Engineer: The binder covers a patch of β-strands and neighbouring loops on a PaaI family thioesterase from Hyphomicrobiales.

The target sequence is: MGEQAAAAATTNFDPAAHGWKIMKNQGFSSLVGPMWAKRDGEGWRYAFLAEDKHENRQGAVHGGMLMTFADHAIGFVAWEAAGRRKCVTMQLENQFLAAVRHGDFVECDTEVVRAAKTVIFLRGVLKVKGKAVMAAHGIWKVIE

The starting design, a 68-residue minibinder, is: MTEEKRKEREELREEIIQLIQDYRDIMRRAYERAKNDDDVKLSKEDLKEIDRLAERMDKAFEKMKKLQ

How do they meet?

Analyst: Two binder helices and their connecting loop lie across the strands. The target offers nonpolar M90, V113, V119, F121 and I139, bordered by polar and charged residues. Every position we name from 90 upward is the target's, and lower numbers are the binder's. All structures and binding effects here are computed predictions, not measurements.

Engineer: Is the R24M, L47G mutant predicted to bind more or less avidly than the start?

Analyst: Far less avidly. R24, in the first helix, forms a salt bridge with E93, whereas uncharged methionine rests against Q91. Glycine at 47 gives up a faint contact with V113 and may destabilize the second helix. Either substitution could be responsible.

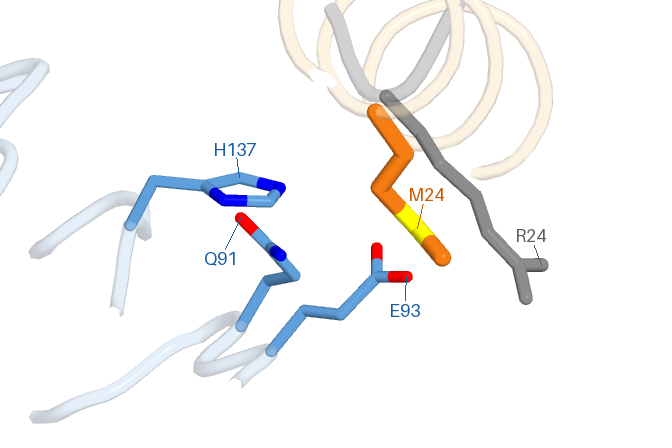
R24M near target Q91, E93 and H137, with the old side chain gray, the new one orange and target residues blue. These views use one predicted model apiece and draw its polar contacts as dashes; the discussion ignores those that don't recur across predictions.

Engineer: Verdict on D58T with E62Y?

Analyst: Strongly detrimental, by prediction. D58, in the second helix, hydrogen-bonds to the backbone of the K117–T118 loop and to T118 itself. Threonine keeps only the latter, and tyrosine loses E62's salt bridge to K117. Removing both carboxylates probably loosens the hold on this loop.

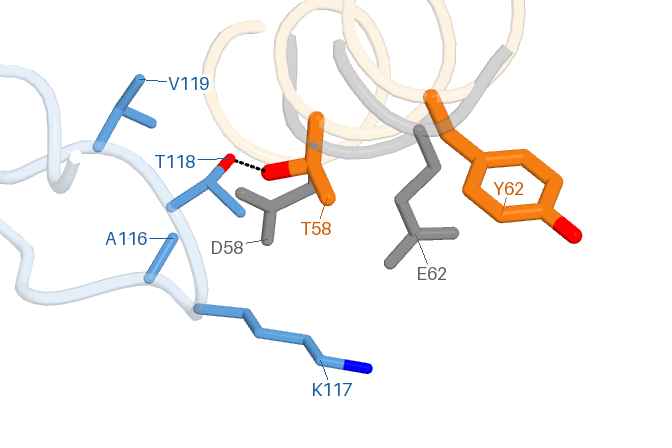
D58T and E62Y beside target K117 and T118.

Engineer: How would you classify K41R with D58G?

Analyst: As sharply affinity-reducing in the model. K41, in the binder's loop, only grazes R123, and arginine finds no lasting partner. Glycine loses D58's hydrogen bonds, which looks the likelier cause, though the pair cannot be separated.

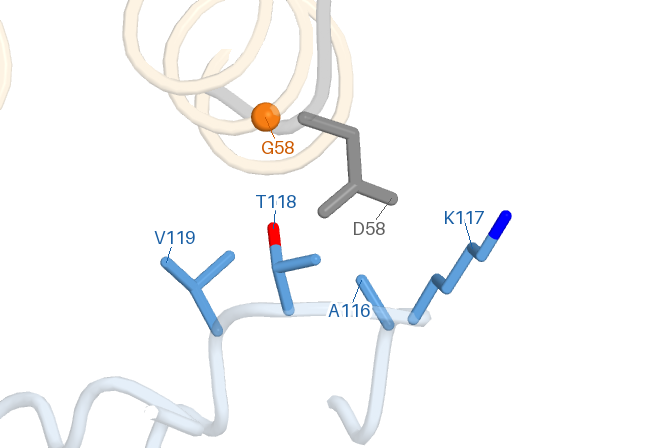
D58G beside target K117 and T118.

Engineer: Should L42A bind more or less avidly?

Analyst: Far less, the prediction says. L42 reaches from the loop to V113, and alanine falls short. Binder Y31 also stops leaning on H137, so the leucine may both cover a nonpolar spot and help position the binder.

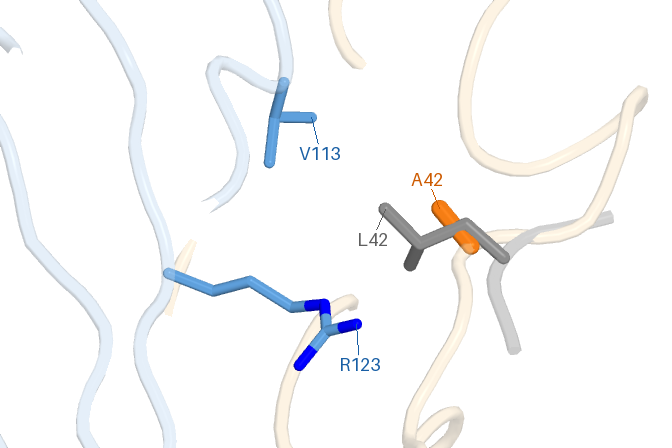
L42A near target V113 and R123.

Engineer: What is the verdict on R24F with F61L?

Analyst: Predicted to be very detrimental. Phenylalanine touches E93 but cannot pair with its charge. In the second helix, L61 keeps M90 and K141 but loses V119. Binder I20 also leaves M90, and Y31 leaves H137. Both mutants lacking R24 fare badly, although neither isolates it.

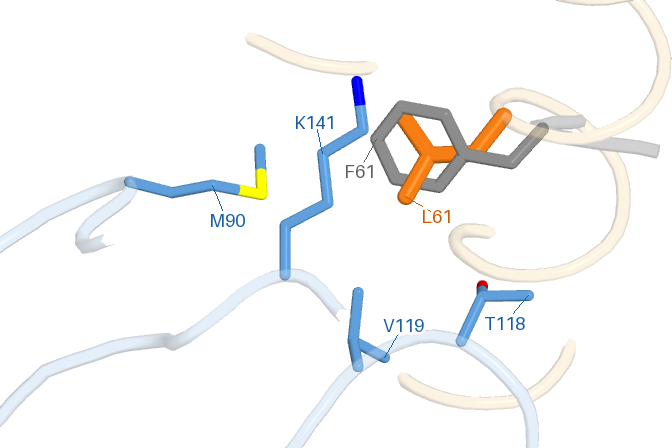
F61L among target M90, V119 and K141.

Engineer: Where does Y23H fall?

Analyst: It is predicted to enhance affinity, and becomes the working design. This first-helix tyrosine lies against F121, H137, G138 and I139 and hydrogen-bonds to the L122 backbone. Histidine gives up H137 and L122 but bonds to Q91, as does binder I20 through a backbone hydrogen bond. The smaller polar ring seems to seat the helix better.

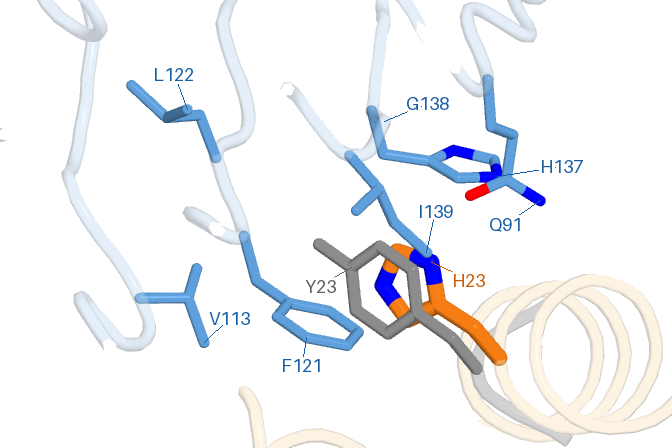
Y23H among target Q91, F121, L122, H137 and I139.

Engineer: Does I50L bind more or less avidly than this working design?

Analyst: Far less avidly, as modelled. I50, in the second helix, touches V113 and F121, while leucine retains only F121. Binder Y31 loses its hydrogen bonds to Q95 and H137, and gains elsewhere, including a salt bridge from R28 to E93, do not compensate. The side chains are isomers, so shape presumably matters here.

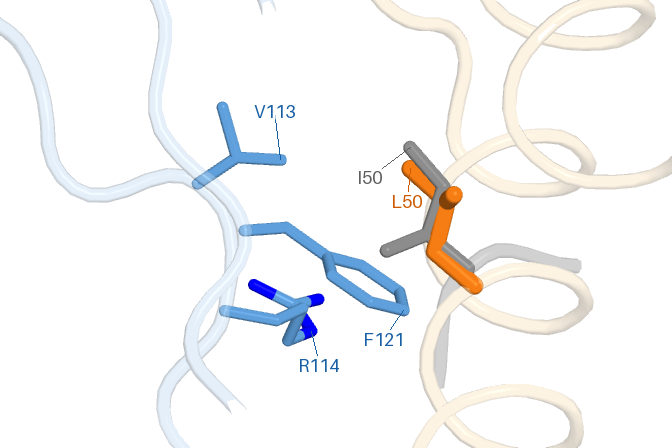
I50L near target V113 and F121.

Engineer: Your verdict on I20M?

Analyst: Neutral in the prediction, so I20 stays. Methionine keeps this first-helix position against M90 and preserves the backbone hydrogen bond with Q91, though it fits less closely against that residue. Either nonpolar side chain seems adequate.

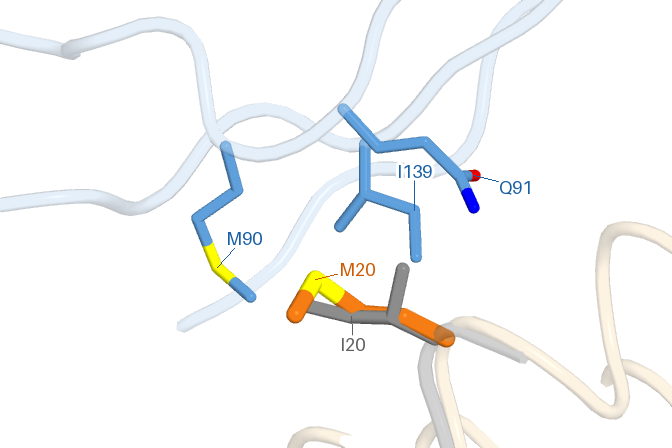
I20M near target M90 and Q91.

Engineer: How do you class D37P with F61H?

Analyst: As affinity-enhancing by computation, and both substitutions carry forward. In the loop, D37 has no stable partner in the working design, whereas proline meets nonpolar L97 and may stiffen the backbone. H61 keeps M90 and K141 and trades V119 for a hydrogen bond to T118, which phenylalanine cannot make. Binder M57 loses M90. Either substitution could supply the gain.

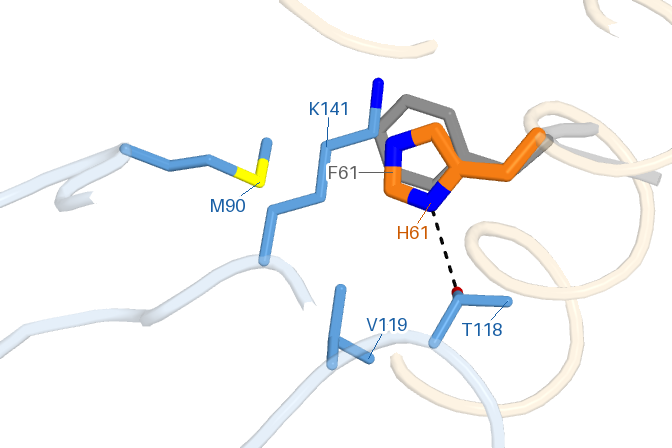
F61H among target M90, T118, V119 and K141.

Engineer: Is E55D with E62A expected to bind more or less avidly?

Analyst: About equally, and neither is kept. In the second helix, D55 turns a marginal contact with R114 into a salt bridge, while A62 forfeits the one with K117. The effects may cancel, or both bridges may matter little.

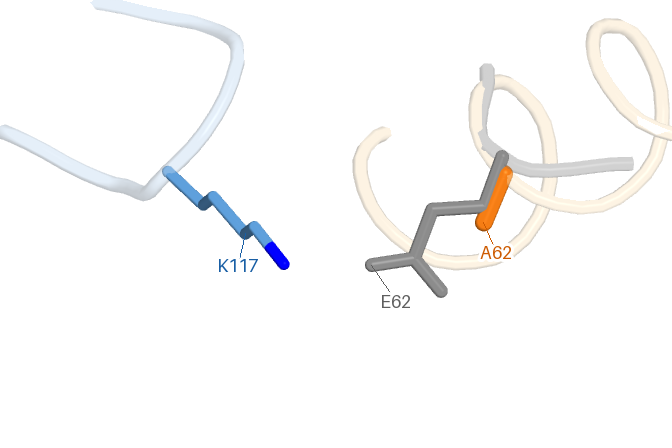
E62A beside target K117.

Engineer: Verdict on V40L with D58Q?

Analyst: Detrimental, according to the model. L40 lies against R123, but the loop's backbone hydrogen bond to it disappears. Glutamine keeps K117 and loses T118, while binder Y31 leaves H137 and M57 leaves F121. Aspartate's short, charged side chain may suit the target loop best, though every replacement comes with another substitution.

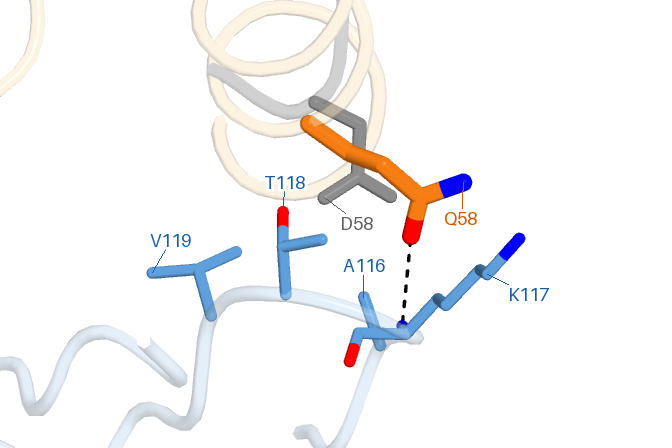
D58Q beside target K117 and T118.

Engineer: Classify Y31F with L53V.

Analyst: Neutral for predicted affinity, so the working design stands. F31, in the first helix, stays against Q95 and H137 but lacks the hydroxyl that bonds to H137. In the second helix, V53 sits more firmly on F121, while M57 loses it. The hydroxyl may be dispensable, unless valine masks its loss.

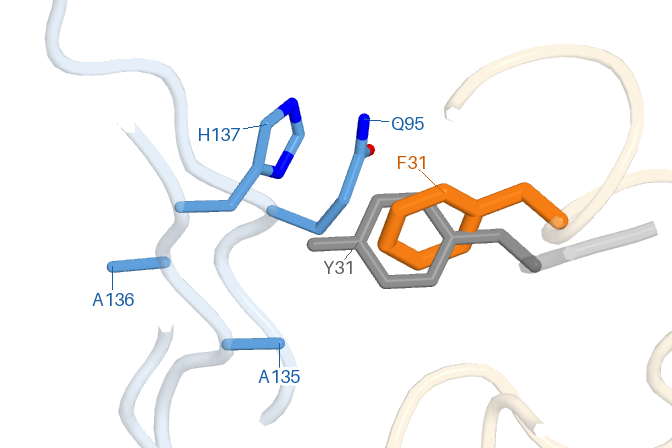
Y31F near target Q95, A135 and H137.

Engineer: Would R28H bind more or less avidly?

Analyst: About equally, by prediction, and it is not adopted. R28, in the first helix, has no persistent partner, and histidine merely brushes E93. Binder Y31 loses A135 at no apparent cost. Position 28 seems peripheral.

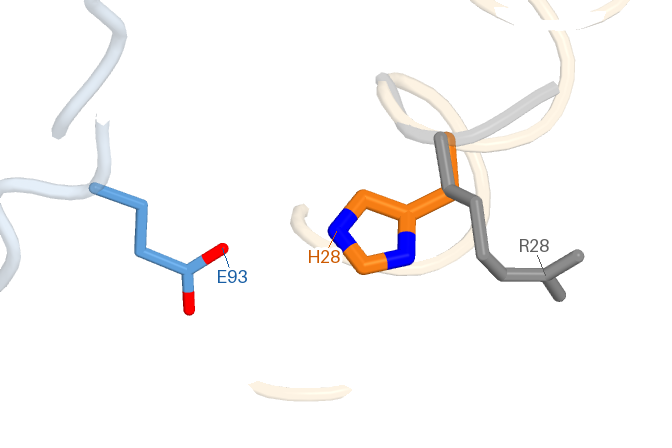
R28H near target E93.

Engineer: And the verdict on D38A with V40A?

Analyst: Beneficial in the prediction, and both join the working design. D38 only skims K127, G130 and A132, whereas alanine settles on V125. A40 preserves the backbone hydrogen bond to R123. Binder M27 gains contact with R123, and P37 with Q95. Small side chains may let the loop lie closer, though neither earns the credit alone.

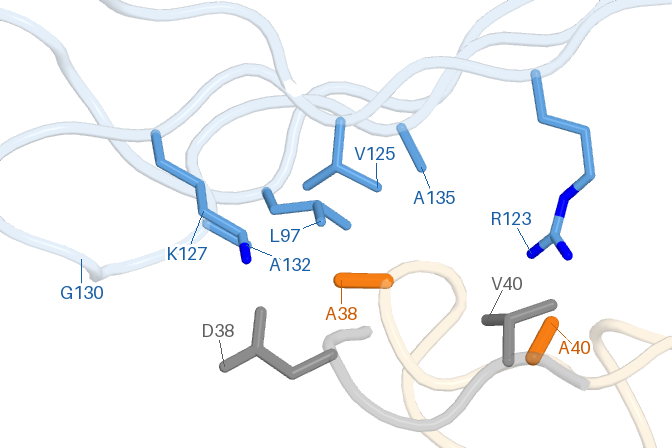
D38A and V40A near target R123, V125, K127 and A132.

Engineer: Which class fits P37V with A54I?

Analyst: Affinity-reducing, as computed. Valine keeps Q95 but loses L97. In the second helix, A54 meets R114 and F121, and isoleucine adds A116 and V119. Yet binder I50 loses V113, and D58 its bond to the K117 backbone. The extra bulk may displace the helix, and losing proline may also hurt.

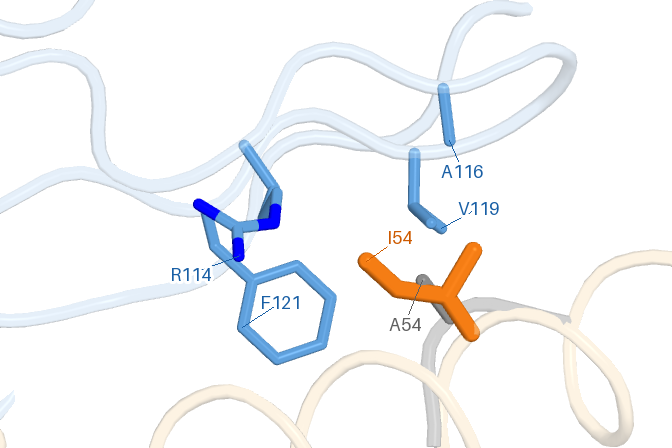
A54I among target R114, A116, V119 and F121.

Engineer: Is A38L with E55K predicted to bind more or less avidly?

Analyst: Less avidly. Leucine reaches L97 and A132 as well as V125, but binder P37 loses L97, suggesting crowding. K55 remains barely in contact with R114, and may now repel it. The contacts do not settle which matters more.

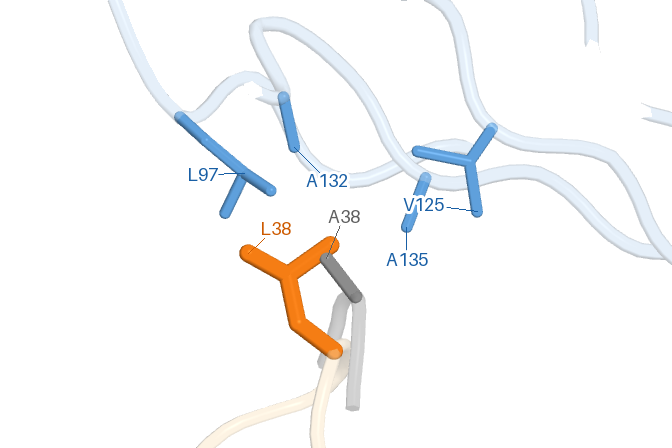
A38L near target L97, V125 and A132.

Engineer: Which design comes out best overall?

Analyst: The one carrying Y23H, D37P, D38A, V40A and F61H. Its predicted binding is far better than the start's, and its modelled interface is a confident one.

Its sequence is: MTEEKRKEREELREEIIQLIQDHRDIMRRAYERAKNPADAKLSKEDLKEIDRLAERMDKAHEKMKKLQ

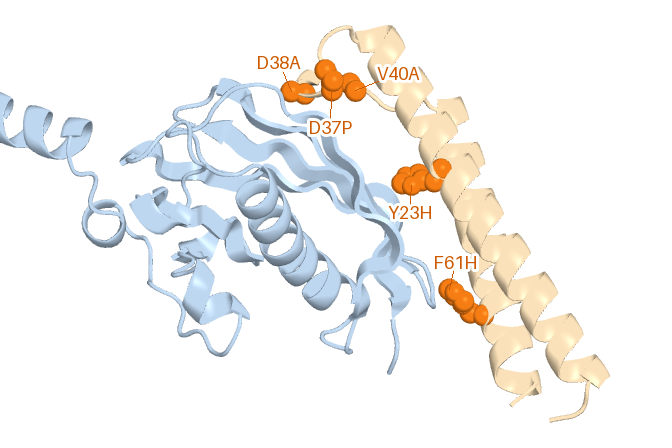
The final complex, with the target pale blue, the binder pale orange and side chains that differ from the start as orange spheres.

Engineer: What does this target want from a binder?

Analyst: The predictions favor well-fitted nonpolar side chains over the strands: L42 on V113, I50 across V113 and F121, M57 over V119, F121 and I139, and isoleucine or methionine at 20 against M90. The clearest evidence, from single substitutions, supports leucine at 42, isoleucine at 50 and histidine at 23, where a compact ring can bond to Q91.

Paired substitutions suggest the rest. Position 24 favors arginine facing E93, 58 an aspartate holding the K117–T118 loop, and 61 a histidine reaching T118. An aromatic ring at 31 covers Q95 and H137. The binder's loop does best with proline at 37 and alanines at 38 and 40, keeping the backbone bond to R123.

The predictions discourage shortening L42, reshaping I50, and replacing R24 or D58. They also caution against bulk at 38, 40 and 54, where added contacts come with losses elsewhere.